The starting design is an antibody Fv that sits across a loop and the neighboring strand of a 4'-phosphopantetheinyl transferase superfamily protein from Kocuria. All structures and binding effects described here are computed, not measured.

Target sequence: MGAVGVVALCAEGQVGIDIEAAGSAAFVGFDDVALHPAEHCTTDEERTRLWVRKEAILKAHGTGLVTDPRELRLDDDGTVLEGPPATVIDLDMGPGWTCAVAVTPPGPIKTVLV

Starting design: VH: QVQLVQSGAEVKKPGASVKVSCKASGYTFTSLNIHWVRQAPGQGLEYMGWINPTSGRTNYAQKFQGRVTMTRDTSISTVYMEVRRLRSDDTAVYYCATLQNFSSVWGQGTLVTVSS VL: DIVMTQSPSSLSASVGDRVTITCRASQNINIHLHWYQHEPGKAPKLLIYAASNLQGGVTSRFSGSGSGTDFTLTISTLQPEDFATYYCLQYYESPRTFGGGTKVDIK

A model of the two together, with the target as the first chain:
Amino acid sequence: MGAVGVVALCAEGQVGIDIEAAGSAAFVGFDDVALHPAEHCTTDEERTRLWVRKEAILKAHGTGLVTDPRELRLDDDGTVLEGPPATVIDLDMGPGWTCAVAVTPPGPIKTVLV
Amino acid sequence: QVQLVQSGAEVKKPGASVKVSCKASGYTFTSLNIHWVRQAPGQGLEYMGWINPTSGRTNYAQKFQGRVTMTRDTSISTVYMEVRRLRSDDTAVYYCATLQNFSSVWGQGTLVTVSS
Amino acid sequence: DIVMTQSPSSLSASVGDRVTITCRASQNINIHLHWYQHEPGKAPKLLIYAASNLQGGVTSRFSGSGSGTDFTLTISTLQPEDFATYYCLQYYESPRTFGGGTKVDIK
């Protein structure tokens, strides 16, 4: 596997990033541990996308704020509708990967390809 | 930066269908849903639905369910929105847009005129 | 669907006036409301996101307030370029829905 690195920097606030193999979040019981009651996923790719977005958000908030991903509710665009506020965007790291970056407090995210 | 460029104006008769294209261009490494919004003459903005261009999944507002189909061609970074069984009240300017993360990038609009 | 009731549907104002536009949601949408400006011949432009946050590049004459069901867009000192139609958009529940719009005309 070739190594791909992603670095996220924030001048003010906190940042979190997560990357997973595509479809890798699809285990039995995923919905019970990861989904807010109002969230809905039908494919393993959708579950992995949602998980990666939530992990990025949780990492941006650190260990002291949110411990239960089910308390976060995201819409299909990744907007945080319920739970600790953040901005999250998907990063395209090529086929086979699902990646997201989040910042707190919420705000625009700019990406630079190096 | 992302730009959205739509196909040109169309004139159709009632009962026909129309397919409007929306091509994404410019620099982007994000996966963005493409939203569709229309405005009939003298009316407000009306939300139609979205397509995820990566997966092809769609969501339609209830008013348009069953008459609207959104598709994509990932090889040319283009999404399509088709309205079937056109009526005169489908005359409108149709916009595609990205709305993720408080972004607001809109296509230039496509006038569709339905007249006999 | 969440119904957004926008008031007034139109108004006439002079340059320099303070203008206030309201939206009421049919259910609690927390802060999940945007305000757009729509000028003839142009695509809609995002002014205020998440009820009260000024979009980058938008003049500070625009401000937003409210949460829950009642929201307000304010233009502190109306300028010639502000004569347009303004829309609220809720994104709390699918499908997203616009308010009916407020056309601001020169008096």

Binder residues are labeled heavy or light and numbered sequentially along each chain. Target Asp77 takes hydrogen bonds from heavy Asn33, His35 and Gln100, and light Arg96 forms salt bridges with it and target Asp75. Heavy Trp50 rests on target Asp76, heavy Arg57 pairs with target Glu46, and light His32 and Tyr91 meet target Leu81. Each variant is built on and compared with the best design so far, called the template.

Variant 1 changes heavy Arg57 to Ser and heavy Phe102 to Lys, and is far less likely to bind, by the model. No reliable pose emerges. Serine cannot replace the salt bridge to target Glu46, while heavy Phe102 only grazes target Thr87 in the template. Either mutation could be responsible.

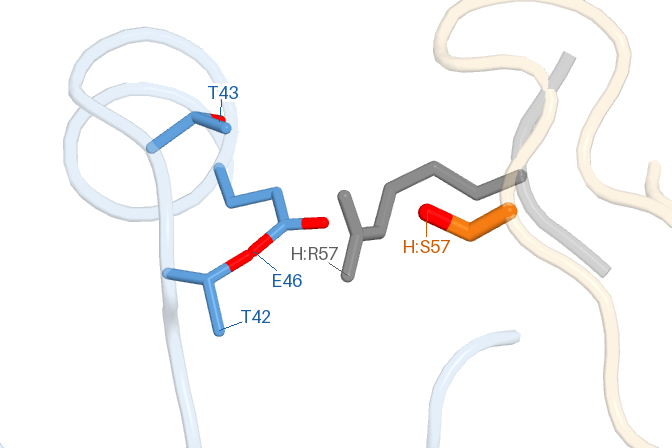
Heavy Arg57 to Ser is overlaid on the template pose near target Thr42 and Glu46, with the old side chain gray, the new one orange and target residues blue. These views use one predicted model apiece and draw its polar contacts as dashes; the text goes by what most predictions agree on, which may be fewer bonds.

Variant 2, heavy Asn33 to Glu with light Tyr91 to Leu, is strongly disfavored by the calculation. Its placement is uncertain. A carboxylate replacing the hydrogen-bond partner of target Asp77 would probably be repelled, and leucine may cover target Thr79 and Leu81 less well than the ring.

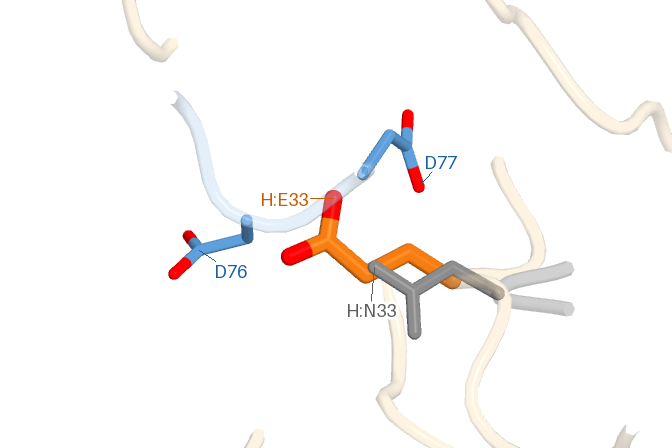
Heavy Asn33 to Glu is overlaid on the template pose beside target Asp76 and Asp77.

In variant 3, light Asn30 becomes His and light Arg96 becomes Thr, and the predicted effect is sharply negative. The model finds no dependable pose. Light Asn30 merely brushes target Leu81, so the likelier cause is removing the positive charge that pairs with target Asp75 and Asp77.

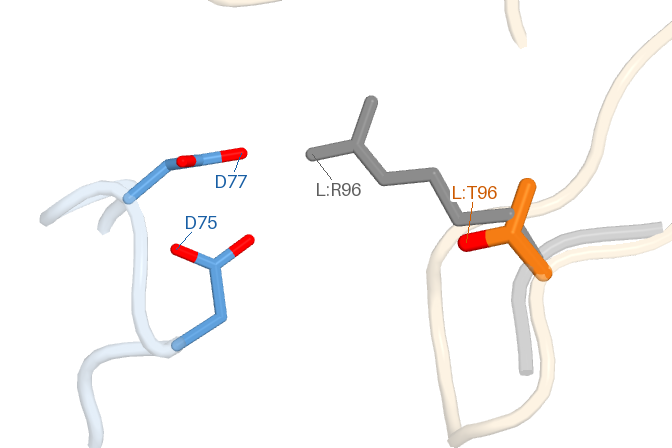
Light Arg96 to Thr is overlaid on the template pose beside target Asp75 and Asp77.

Heavy Gln100 to Val and light His32 to Ile make variant 4, which is predicted to weaken binding greatly. The pose is unresolved. Both original side chains hydrogen-bond to the target backbone, the glutamine at Asp77 and the histidine at Leu81, and neither aliphatic replacement can do so.

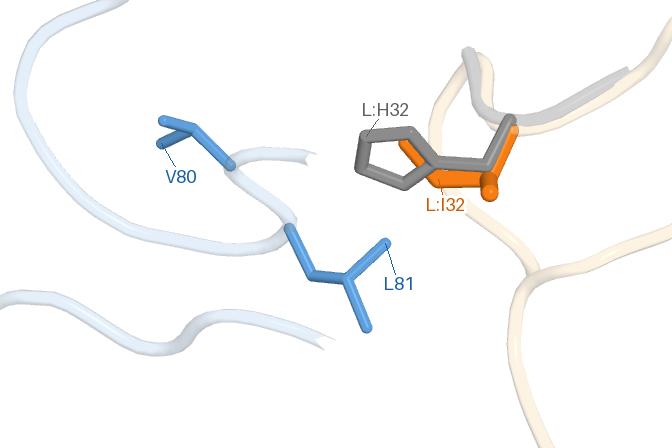
Light His32 to Ile is overlaid on the template pose near target Val80 and Leu81.

Variant 5 changes heavy Phe29 to Leu and heavy Thr30 to Ile, and is superior by the score. Neither original residue holds a steady contact. Heavy Leu29 now lies against target Thr111 and Leu113, and heavy Ile30 against target Ile89 and Thr111. Backbone hydrogen bonds join heavy Leu29 to target Asp92 and heavy Ser31 to target Asp90. The aliphatic pair appears to seat the first heavy loop along the strand's edge, and this variant becomes the template.

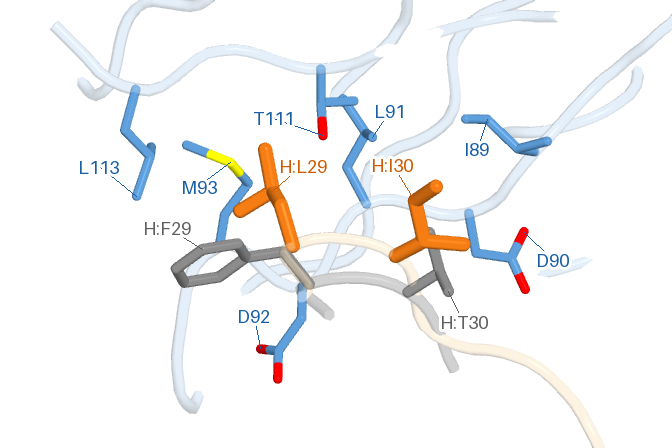
Heavy Phe29 to Leu and Thr30 to Ile are shown with target Ile89, Asp90, Asp92, Thr111 and Leu113.

Variant 6 returns heavy Leu29 to Phe and changes heavy Phe102 to His, and is far inferior by the score. The backbone bonds to target Asp90 and Asp92 disappear, suggesting that the ring fits this edge poorly. Heavy Phe102, which in the template covers target Thr87, Pro106, Gly107 and Pro108, gives way to a histidine reaching only the glycine. Both losses may matter.

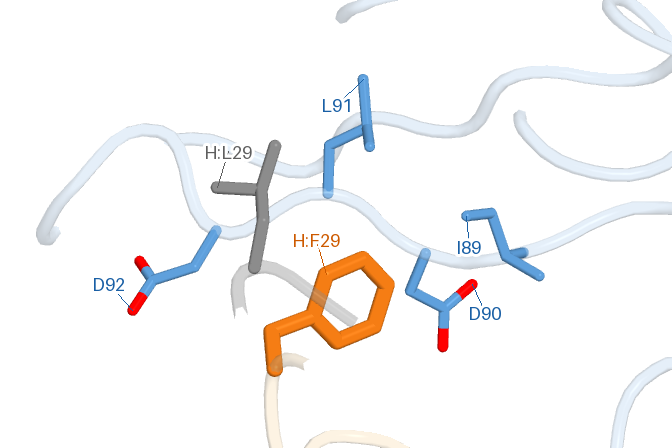
Heavy Leu29 to Phe is shown near target Ile89 to Asp92, with the template overlaid on the new pose.

With light Asn30 to Phe and light His32 to Pro, variant 7 is much less likely to bind, by the model. No pose is trustworthy. The asparagine offers little contact to lose, but proline removes the histidine's hydrogen bond to the target Leu81 backbone and may distort the loop.

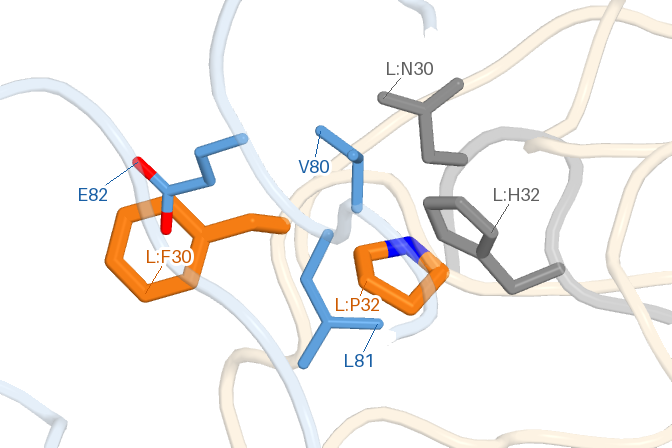
Light His32 to Pro and Asn30 to Phe are shown with target Val80, Leu81 and Glu82.

Variant 8 combines heavy Asn33 to Ser with light Glu93 to Ile, and the calculation strongly disfavors it. Serine still bonds to target Asp77 but misses the asparagine's bond to the target Asp76 backbone. Isoleucine gives up a salt bridge to target Arg73. The pose shifts and heavy Leu29 loses its bond to target Asp92, so these polar contacts may help align the whole Fv.

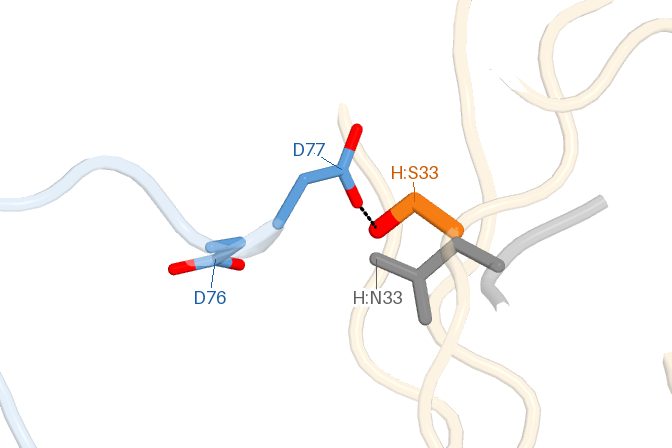
Heavy Asn33 to Ser is shown with target Asp76 and Asp77.

Variant 9, heavy Asn52 to Arg with light Arg96 to Lys, is predicted to strengthen binding. Lysine preserves the salt bridges to target Asp75 and Asp77. Where the asparagine has no steady contact, heavy Arg52 pairs with target Asp90 and leans on target Arg49, despite the like charges of that residue and target Arg53. The added reach plausibly helps, though neither mutation is isolated. Both enter the template.

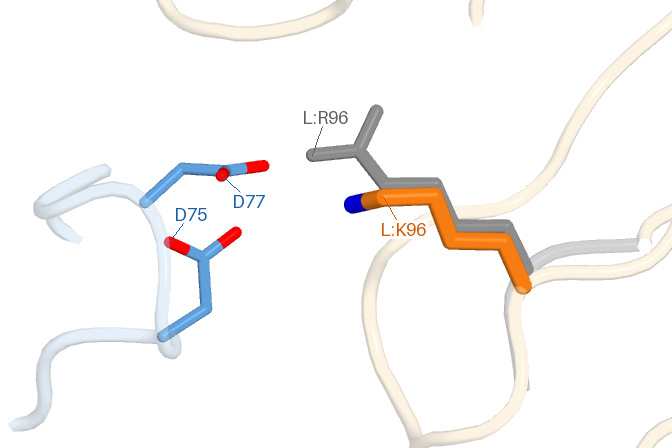
Light Arg96 to Lys is shown with target Asp75 and Asp77.

For variant 10, heavy Thr28 to Ile and light Tyr91 to Trp, the predicted effect is strongly negative. The binder cannot be placed reliably. In the template, heavy Thr28 lies along target Thr111 to Leu113, and light Tyr91 against target Thr79 and Leu81. Either larger replacement could crowd its site.

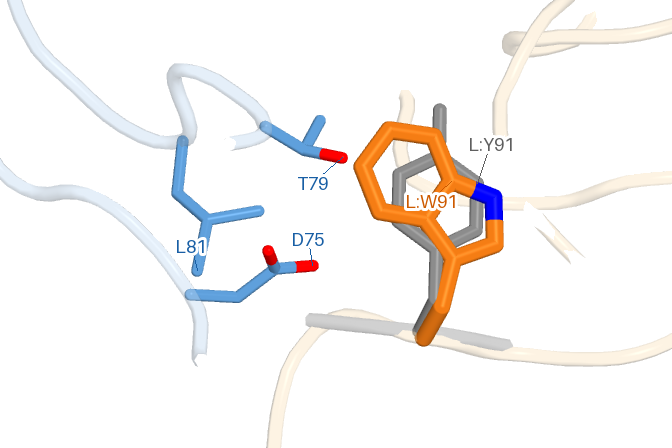
Light Tyr91 to Trp is overlaid on the template pose near target Asp75, Thr79 and Leu81.

Variant 11 changes heavy Ile30 to Tyr and light Tyr91 to Glu, and is inferior by the score. Heavy Tyr30 meets target Ile89 and Thr111 more closely than the isoleucine does and bonds to the target Ile109 backbone. Light Glu91, however, abandons target Thr79 and Leu81 and sits near the like-charged target Asp75, whose salt bridge with light Lys96 is lost. That probably outweighs any gain.

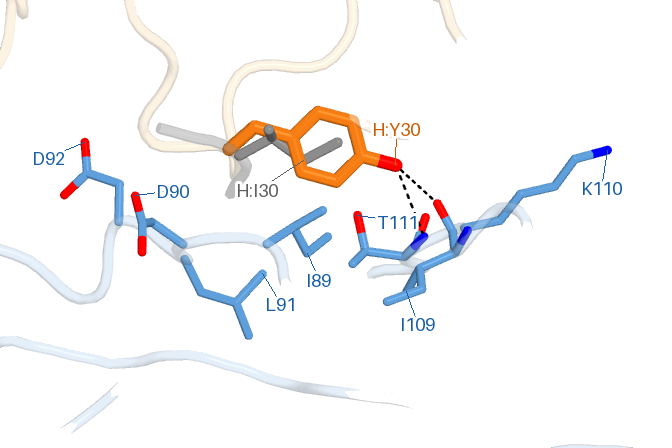
Heavy Ile30 to Tyr is shown with target Ile89, Ile109 and Thr111.

Heavy Trp50 to Asn and heavy Arg52 to Lys, in variant 12, are predicted to weaken binding substantially. Asparagine loses the ring's contact with target Asp76, and lysine pairs with that aspartate instead of target Asp90. The pose moves, and although heavy Asn59 gains a bond to target Asp76, the backbone bonds to target Asp90 and Asp92 break. The new contacts appear not to compensate.

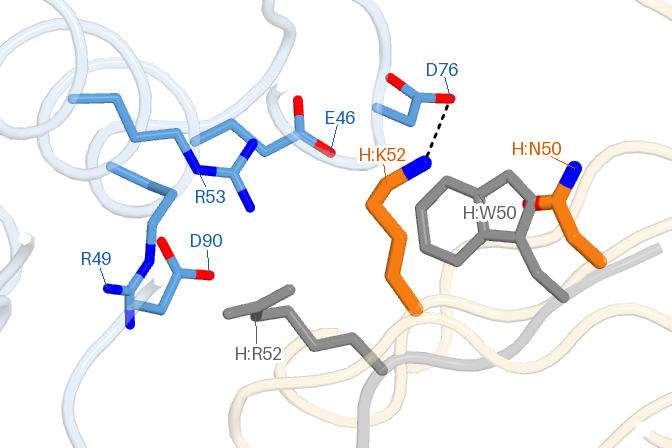
Heavy Arg52 to Lys and Trp50 to Asn are shown with target Arg49, Arg53, Asp76 and Asp90.

Variant 13 carries heavy Phe102 to Leu and light His32 to Val, and is heavily disfavored by the calculation. Its pose is undetermined. Leucine lacks a flat ring to lay against target Pro106 to Pro108, and valine cannot hydrogen-bond to the target Leu81 backbone. Either could account for the result.

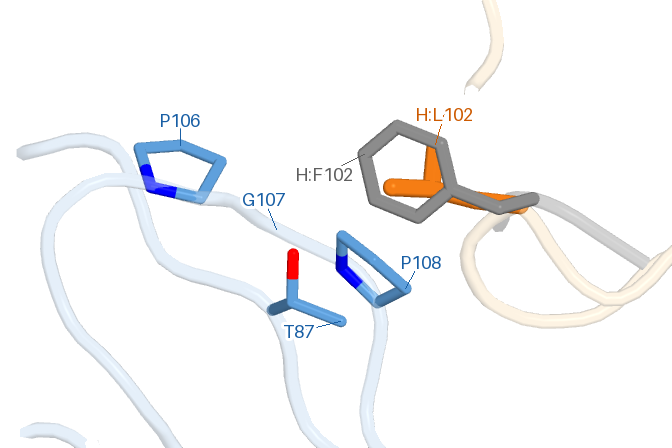
Heavy Phe102 to Leu is shown with target Thr87, Pro106, Gly107 and Pro108.

Variant 14, heavy Arg52 to Ile with heavy Arg57 to Tyr, is far less likely to bind, by the model. No credible pose results. The template's arginines pair with target Asp90 and Glu46, respectively, so removing both charges probably leaves this loop poorly anchored.

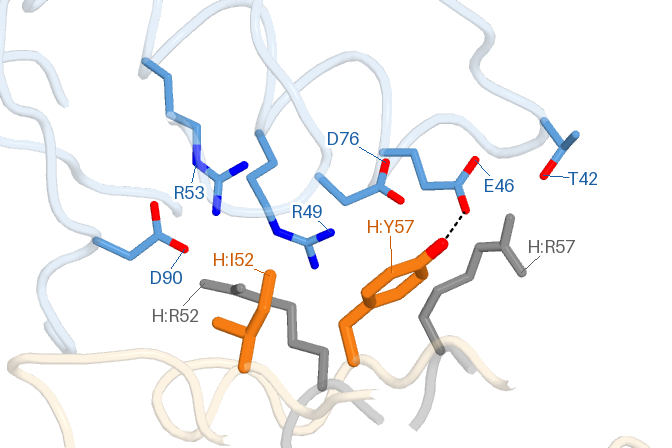
Heavy Arg52 to Ile and Arg57 to Tyr are shown with target Glu46, Arg49, Asp76 and Asp90.

In variant 15, heavy Gln100 becomes Arg and heavy Asn101 becomes Glu, and the predicted effect is positive. The template's glutamine simply rests on target Asp77. Arginine keeps that contact and hydrogen-bonds to target Thr79 and the backbones of target Asp77 and Val88, linking loop and strand. Heavy Glu101, like the asparagine, only skims target Thr79, making the arginine the likelier contributor. Both mutations are carried forward.

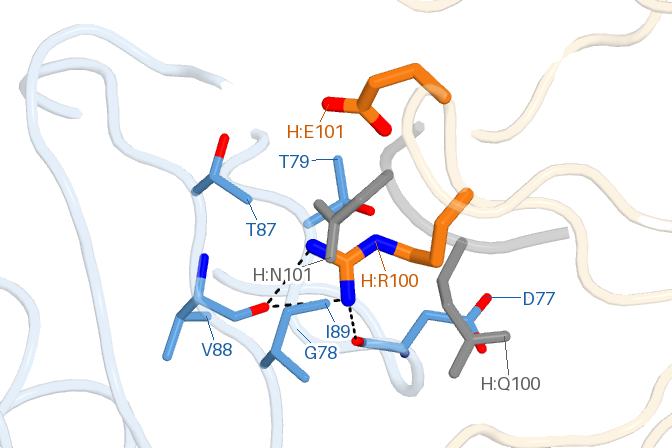
Heavy Gln100 to Arg and Asn101 to Glu are shown with target Asp77, Thr79 and Val88.

Variant 16 changes heavy Arg57 and Arg100 both to Lys, and is about level with the template by the score. Heavy Lys57 forms a salt bridge with target Glu46, which the arginine only touches in this template. Heavy Lys100 retains just the hydrogen bond to target Val88 but adds contact with target Ile89. Either long cation seems adequate at these positions, and the template stays.

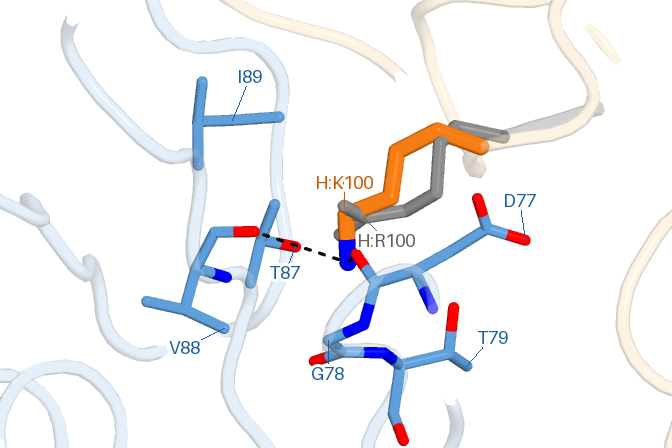
Heavy Arg100 to Lys is shown with target Asp77, Thr79, Val88 and Ile89.

Light Tyr92 to Leu and light Glu93 to Asp, in variant 17, leave predicted binding essentially unchanged. Leucine loses the side-chain hydrogen bonds to target Arg73 and Glu82, yet keeps the backbone bond to the arginine and contact with it and target Leu81. Aspartate maintains the salt bridge to target Arg73. The hydroxyl appears dispensable, but neither mutation is adopted.

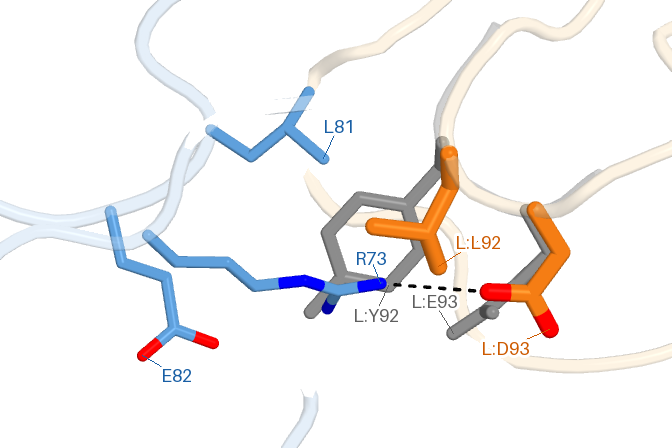
Light Tyr92 to Leu and Glu93 to Asp are shown with target Arg73, Leu81 and Glu82.

Variant 18 pairs heavy Leu32 to Arg with light Tyr92 to Leu, and is markedly inferior by the score. Heavy Leu32 has no steady contact, and arginine only grazes target Asp77 and Ile89. Meanwhile heavy Thr28 and Leu29 lose their backbone bonds to target Thr111 and Asp92. Light Leu92 still meets target Leu81 and is tolerated in variant 17, so the arginine more likely does the damage by disturbing its own loop.

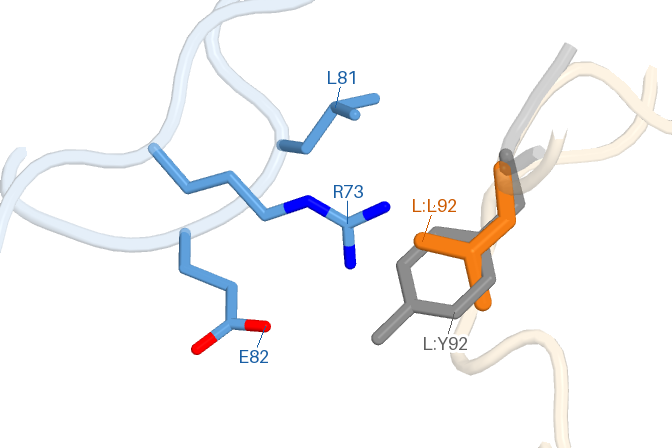
Light Tyr92 to Leu is shown with target Arg73, Leu81 and Glu82.

The best design overall is variant 15, which has a confidently modeled interface and is far more likely to bind than the starting design, by the model. It carries heavy Leu29, Ile30, Arg52, Arg100 and Glu101, and light Lys96.

Final design: VH: QVQLVQSGAEVKKPGASVKVSCKASGYTLISLNIHWVRQAPGQGLEYMGWIRPTSGRTNYAQKFQGRVTMTRDTSISTVYMEVRRLRSDDTAVYYCATLREFSSVWGQGTLVTVSS VL: DIVMTQSPSSLSASVGDRVTITCRASQNINIHLHWYQHEPGKAPKLLIYAASNLQGGVTSRFSGSGSGTDFTLTISTLQPEDFATYYCLQYYESPKTFGGGTKVDIK

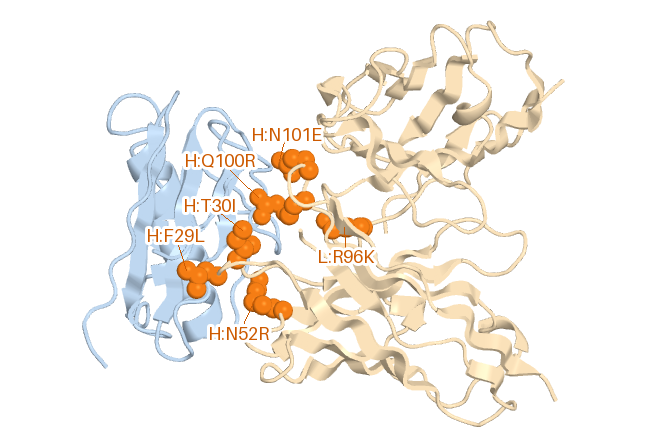
The final complex shows the target in pale blue and the binder in pale orange, with side chains that differ from the start as orange spheres.

Because mutations come in pairs, preferences at single positions are inferences. Around target Asp75 to Asp77, the predictions favor hydrogen-bond donors at heavy 33 and 35, tryptophan at heavy 50, and arginine or lysine at heavy 100 and light 96. They also favor a long cation at heavy 57 facing target Glu46, and arginine at heavy 52, which in the final design bonds to the target Asp76 backbone instead of pairing with target Asp90.

Along target Ile89 to Asp92 and Thr111 to Leu113, they favor threonine, leucine and isoleucine at heavy 28, 29 and 30, with the loop's backbone hydrogen bonds intact. Heavy Phe102 suits the target's prolines. Around target Leu81, the preferred residues are light His32, light Tyr91 and tyrosine or leucine at light 92, with an acid at light 93 for target Arg73.

The predictions argue against placing acids at heavy 33 or light 91 beside the target's aspartates, removing the cations, replacing light His32 with a nonpolar residue, or unsettling the first heavy loop with phenylalanine at 29 or arginine at 32.